# Designing a minibinder against RsfS

The target is ribosomal silencing factor RsfS from Bacillota.

Target sequence: MPITMKAAKAEQPKELKSYEIACKAADDKKAWDIVTLDMSDSSLMADYFVICSARNNRQSQSIADNIEEQMEKNGYDVRHVEGYREGKWILIDAGEVIAHVFVEQDRQYYDLENLWCDAPRIAYEGE

Starting binder sequence: MEEIRKKKKQVIDILKNAEKRGIPKLAREILIQAYENFFKKNIESFTEEEKEEFREALEEFKKSR

Here is the predicted structure of the unmutated complex.
Amino acid sequence: MPITMKAAKAEQPKELKSYEIACKAADDKKAWDIVTLDMSDSSLMADYFVICSARNNRQSQSIADNIEEQMEKNGYDVRHVEGYREGKWILIDAGEVIAHVFVEQDRQYYDLENLWCDAPRIAYEGE
Amino acid sequence: MEEIRKKKKQVIDILKNAEKRGIPKLAREILIQAYENFFKKNIESFTEEEKEEFREALEEFKKSR
Repeated sequence: MPITMKAAKAEQPKELKSYEIACKAADDKKAWDIVTLDMSDSSLMADYFVICSARNNRQSQSIADNIEEQMEKNGYDVRHVEGYREGKWILIDAGEVIAHVFVEQDRQYYDLENLWCDAPRIAYEGE
Repeated sequence: MEEIRKKKKQVIDILKNAEKRGIPKLAREILIQAYENFFKKNIESFTEEEKEEFREALEEFKKSR
């Protein structure tokens, strides 16, 4: 019996984790070096930080737009977005996930992810 | 190789210059947590003068809402 009722329904649309939605949205807009930090033991602000790079402020805005759209489509309220106009460091607060979209120069300047060297990292492998 | 010395200077520089850049509220809170974590994890590598400099810079950064 090749296919069964476990077909799509029984098995499920695979539910993406919150941070996976943000990572995929960033990748779809060609962000690079996409990293997730597990912040659950490090910060009360969020469970995960998703950090990625953009070439310039126009791309960072495009990445942020898609992250916001995809998070909301998947049931996560985007409570706050800041830094969007300048586009050098855009933060998207979706509750358990805070996404950070940096222009590459600013990512290197702040070096945020290395300040939590103890936080477990989850690499994004894409599809 | 001692990356901590370079990172200490970088952290203090950012804290001091952040007021001039007008860092938004959420980013500022995230930086505070990150730098407090770095300071706590590396406290033994700070001289007493560096500790004072860090604490002053952080306090001023917190006030610059």

All structures and outcomes here are computed predictions, untested by experiment.

## The binder's helices beside target residues Y109 to L115

Problem. True or false: substituting K to R at position 7 and I to Y at position 14 of the binder is predicted to favor binding.

Solution. False; predicted binding is about unchanged, so the starting binder remains the parent sequence, the best design so far. In helix 1, R7 trades a salt bridge to target D111 and packing against L115 for contact with N114. Y14 rests on target Y109 and Y110, as isoleucine does.

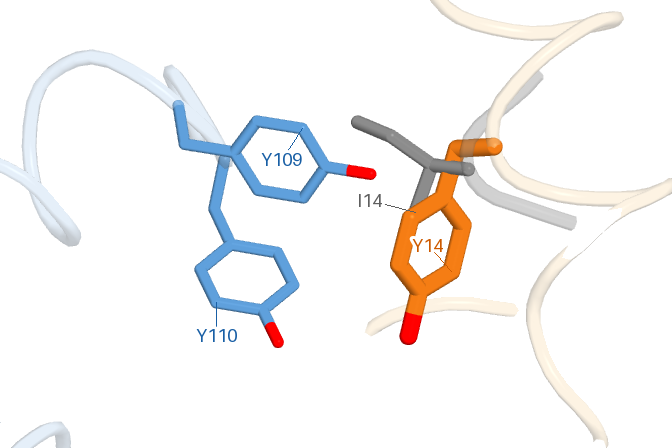
I to Y at position 14, with the old side chain gray, the new one orange, and target Y109 and Y110 blue. The close-ups each come from a single predicted structure, whose polar contacts are dashed; the text follows the consensus of the predictions, so the two can differ.

Problem. Is the variant with K to L at position 7 and K to P at position 25 a predicted improvement or regression?

Solution. An improvement, and it becomes the parent sequence. L7 lies against target D111 and N114 without the salt bridge, while position 25 still only grazes target E82. Proline may steady the start of helix 2, but neither substitution is tested alone.

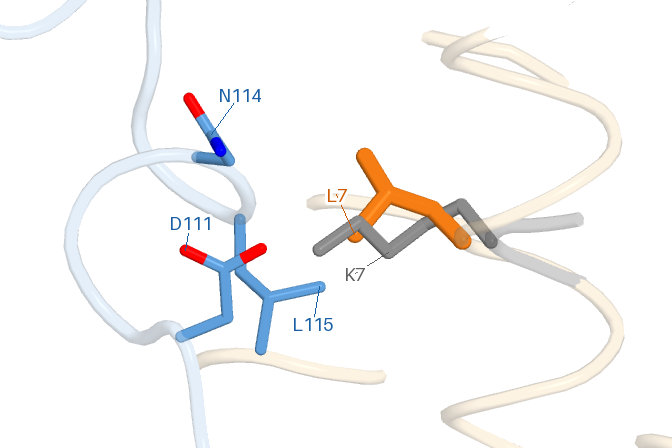
K to L at position 7, near target D111, N114 and L115.

Problem. Is Y to F at position 35 likely to harm binding?

Solution. No, it is predicted to help, and joins the parent sequence. Both rings contact target L115, and binder N37 gains a hydrogen bond to target D118. Dropping the hydroxyl plausibly suits the nonpolar leucine.

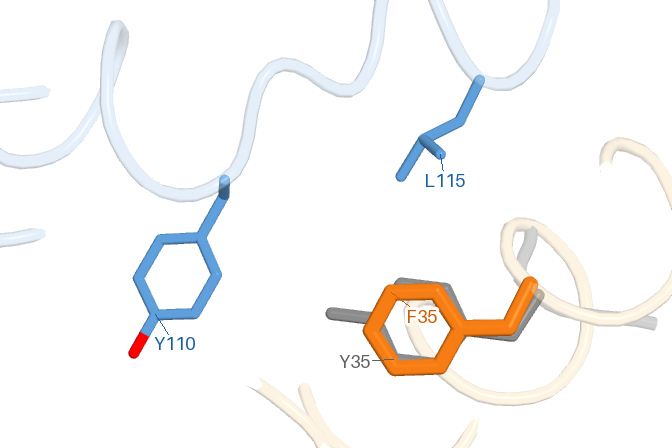
Y to F at position 35, with target Y110 and L115.

Problem. Claim: Q to W at position 10 with P to N at position 24 improves predicted binding. Agree or disagree?

Solution. Disagree; modelled binding is worse. W10 reaches target Y110, D111 and L115 but gives up glutamine's hydrogen bond to the Y109 backbone, perhaps a poor exchange. In the binder's loop, N24 keeps proline's contact with target E82.

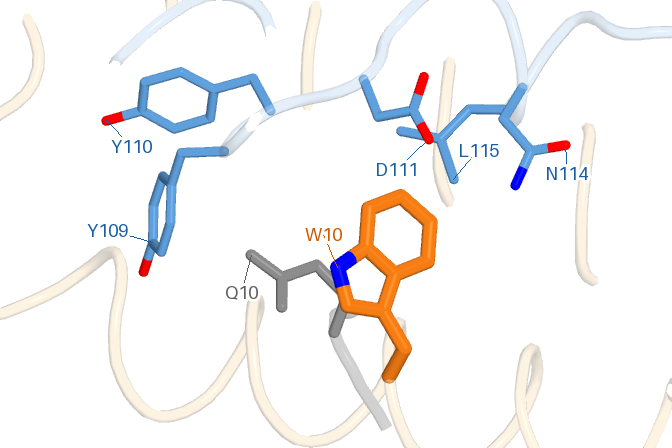
Q to W at position 10, among target Y109, Y110, D111 and L115.

Problem. Rate I to S at position 14 with E to H at position 29: helps, hurts or neutral?

Solution. It hurts predicted binding. Little serine largely abandons target Y109 and Y110, and binder Q10 and D13 lose their hydrogen bonds to target Y109. H29 still meets target M45, so lost nonpolar cover of the tyrosines seems the likelier cause.

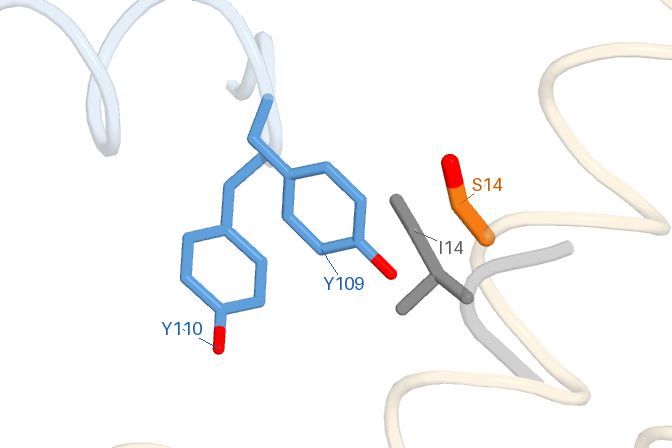
I to S at position 14, beside target Y109 and Y110.

## Around target L115 and W116

Problem. True or false: N to G at position 17 with N to S at position 37 is expected to favor binding.

Solution. False; predicted binding holds level, and the parent sequence stays. G17 gives up a faint contact with target Y109. S37 remains against target W116 without the hydrogen bonds to the L115 backbone and D118, suggesting these are dispensable.

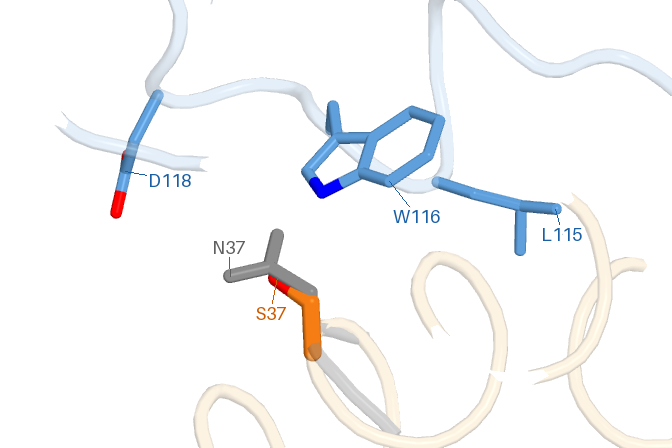
N to S at position 37, with target L115, W116 and D118.

Problem. Is V to R at position 11 with A to Q at position 34 an improvement or a regression?

Solution. A large predicted regression. R11 hydrogen-bonds to the target backbone at N114 and L115, where valine only brushes L115. Q34 keeps target W116 but loses L115, and binder I30, L31 and Q33 lose target H100, Y110 and W116, respectively. The longer side chains may disturb the seating of helix 2.

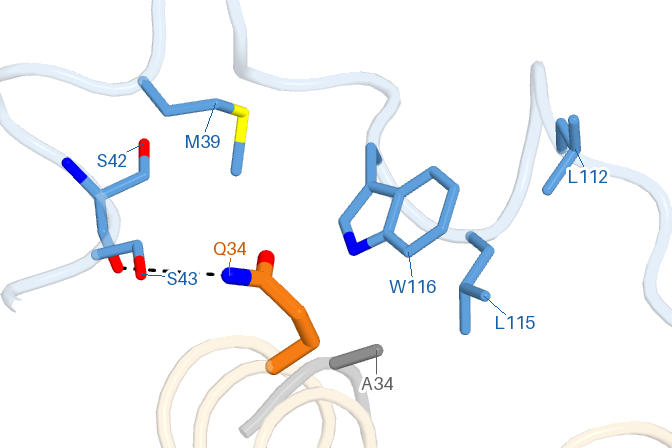
A to Q at position 34, near target L112, L115 and W116.

Problem. Is Q to V at position 10 with N to L at position 37 likely to harm binding?

Solution. Yes, harm is predicted. V10 hardly reaches target Y109, L37 retains only packing against target W116, and both lose their hydrogen bonds. Binder I30 also loses target H100 and W116. Since serine at position 37 appears tolerated without those bonds, suspicion leans toward position 10.

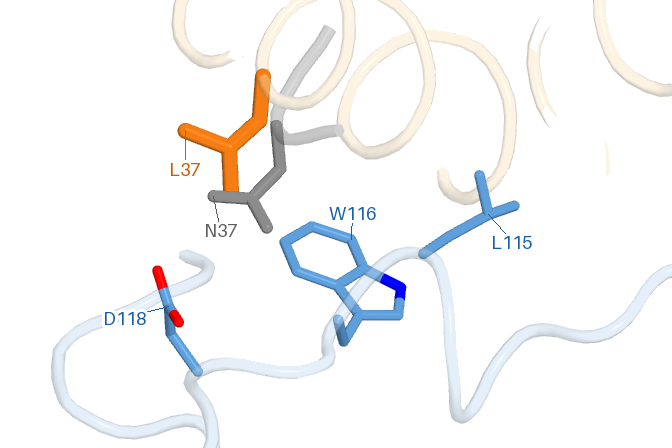
N to L at position 37, beside target L115, W116 and D118.

## Target Y109 and the acidic residues

Problem. Claim: N to Y at position 17 with E to Q at position 29 gives a better predicted binder. Agree or disagree?

Solution. Disagree; it is predicted to bind worse. Y17 turns a glancing contact with target Y109 into packing, but binder D13 loses its hydrogen bond there. Q29 keeps target M45. The D13 bond also vanishes in the neutral variant containing G17, so the contacts leave this decline unexplained.

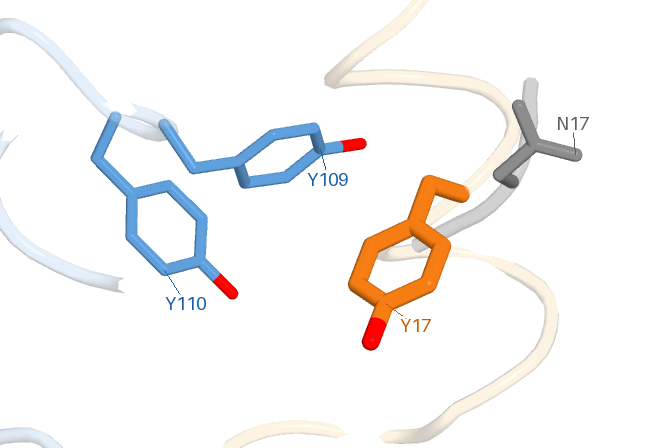
N to Y at position 17, with target Y109 and Y110.

Problem. Rate I to Y at position 14 with L to K at position 26: helps, hurts or neutral?

Solution. It hurts in the prediction. Y14 keeps both target tyrosines. K26 gains target H80 and a salt bridge to D93, while losing packing against E82. As Y14 appears tolerated earlier, the cost may come from placing a charge beside nonpolar target M45 and L91.

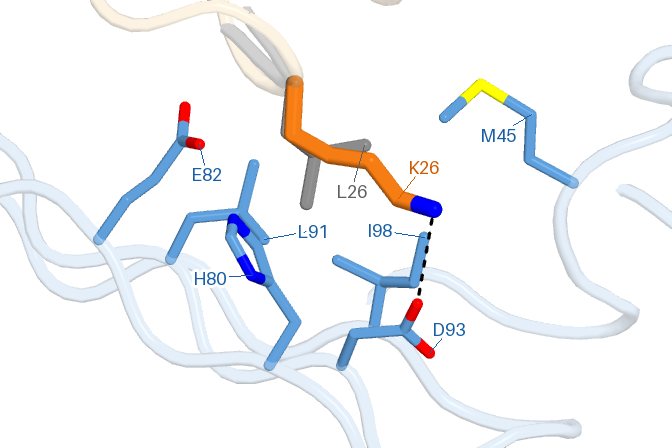
L to K at position 26, among target M45, H80, E82, L91 and D93.

Problem. True or false: P to K at position 25 with K to V at position 41 is predicted to favor binding.

Solution. False; computed binding is about equal, and the parent sequence stands. K25 adds a backbone hydrogen bond to target E82, while V41 loses the salt bridge to target D118. The effects may be small or may cancel.

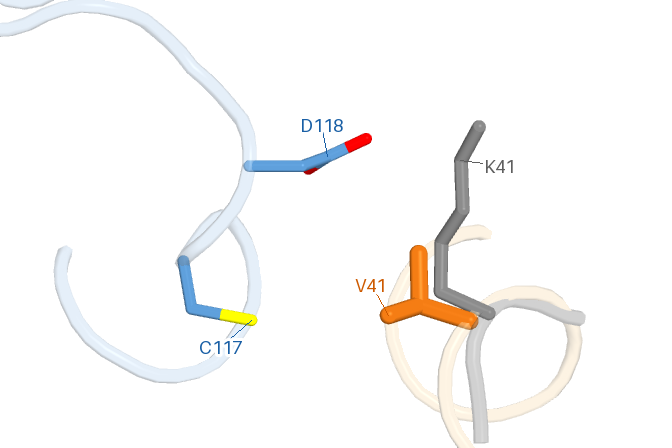
K to V at position 41, near target C117 and D118.

## The target's aromatic patch and its surroundings

Problem. Is P to S at position 24 with I to V at position 30 an improvement or a regression?

Solution. A predicted improvement, and both substitutions enter the parent sequence. S24 maintains contact with target E82. V30 keeps target M45, F49, H100, L112 and W116 and adds W89, while binder A27 gains target L91. A smaller side chain or a more flexible loop may let helix 2 settle better.

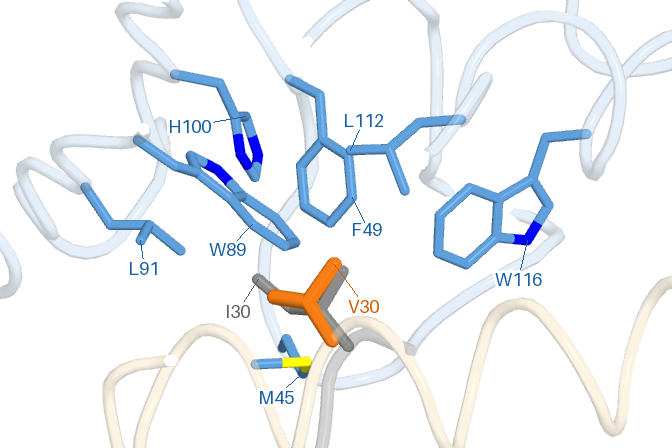
I to V at position 30, among target M45, F49, W89, H100, L112 and W116.

Problem. Is Q to K at position 10 with N to H at position 42 likely to harm binding?

Solution. No, it is predicted to be neutral, and is not carried forward. K10 moves the hydrogen bond from the backbone of target Y109 to that of Q108 and adds a salt bridge to D111, possibly an even trade. H42 skims target C117, whereas asparagine has no lasting contact.

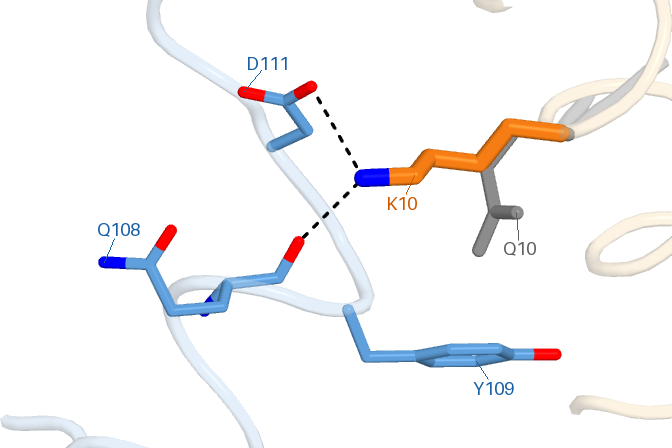
Q to K at position 10, with target Q108, Y109 and D111.

Problem. Claim: Q to Y at position 10 with I to L at position 23 improves predicted binding. Agree or disagree?

Solution. Disagree; modelled binding is far worse. Y10 keeps the backbone bond to target Y109 and adds one to Q108, while L23 keeps target Y110 and adds W89. Binder R21 gains a hydrogen bond to target Y110 as binder D13 loses its bond to target Y109. These contacts, mostly gains, do not explain the drop.

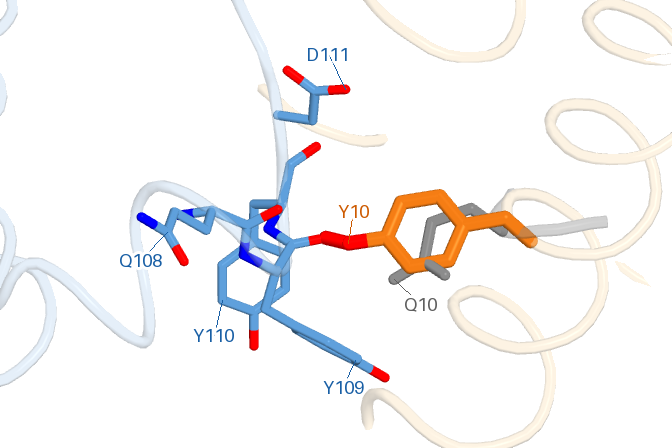
Q to Y at position 10, beside target Q108, Y109, Y110 and D111.

Problem. Rate V to T at position 30: helps, hurts or neutral?

Solution. Neutral for predicted binding, so valine stays. T30 keeps target F49, W89, L112 and W116 but loses M45 and H100. Threonine's similar branched shape may make its hydroxyl tolerable.

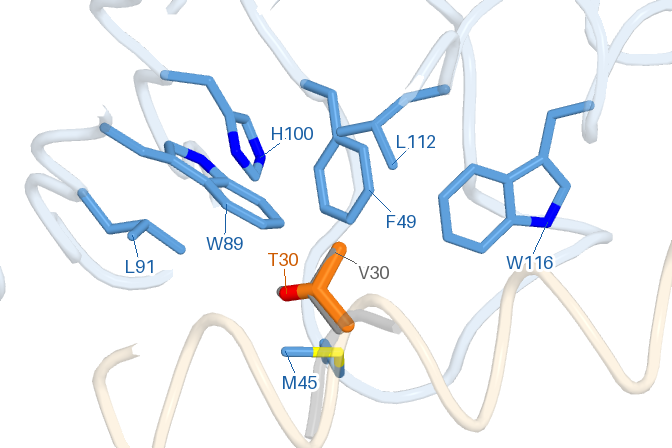
V to T at position 30, among target M45, F49, W89, H100, L112 and W116.

Problem. True or false: Q to M at position 33 with N to Y at position 37 is expected to favor binding.

Solution. False; predicted binding is on par, and the parent sequence is retained. M33 keeps target M45 and W116 without the hydrogen bond to S43. Y37 keeps target W116 and exchanges the L115 backbone bond for contact with S42. Packing may compensate for the lost bonds.

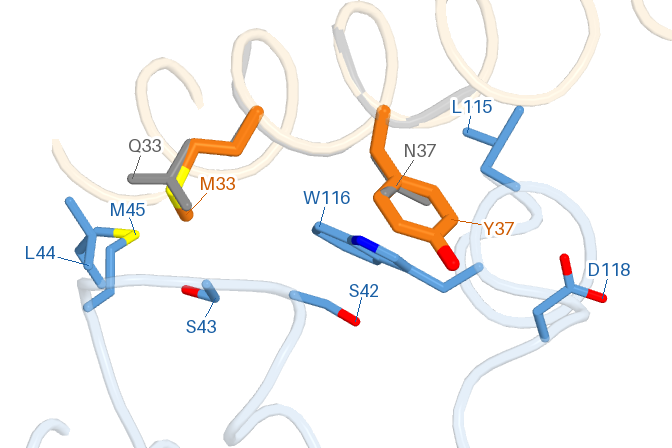
Q to M at position 33 and N to Y at position 37, near target S42, S43, M45, L115 and W116.

## The interface as a whole

The best design is the variant that introduces S24 and V30, also carrying L7, P25 and F35. Its predicted binding is far better than the starting binder's, and its interface is modelled with confidence.

Final binder sequence: MEEIRKLKKQVIDILKNAEKRGISPLAREVLIQAFENFFKKNIESFTEEEKEEFREALEEFKKSR

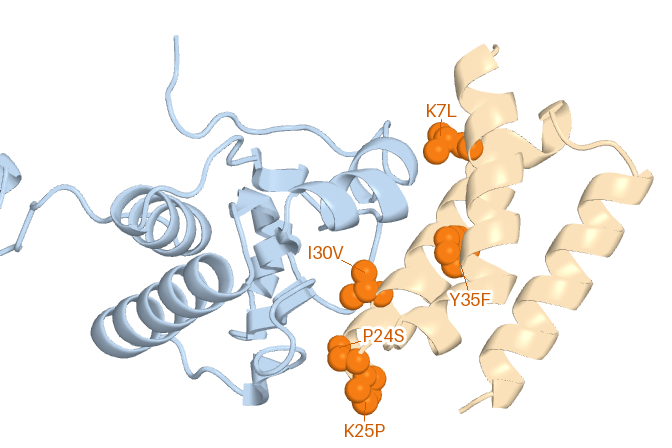
The final complex, with the target pale blue, the binder pale orange and the substituted side chains as orange spheres.

The predictions favor a compact, mostly nonpolar face on helix 2. Binder L26 and A27 cover target L91, a small branched residue at position 30 fits among target F49, W89 and W116, and binder L31 meets target W89 and Y110. Binder A34, F35 and F38 gather around target L115, with phenylalanine preferred over tyrosine at position 35.

On helix 1, they favor a sizeable hydrophobic residue at position 14 against target Y109 and Y110, and a flexible hydrogen-bond donor, glutamine or lysine, at position 10. Binder positions 33, 37 and 41 appear more forgiving.

They argue against aromatics or valine at position 10, serine at 14, lysine at 26, replacing binder E29, and long polar side chains at 11 and 34, although each warning rests on paired substitutions. Extra contacts alone do not ensure better predicted binding.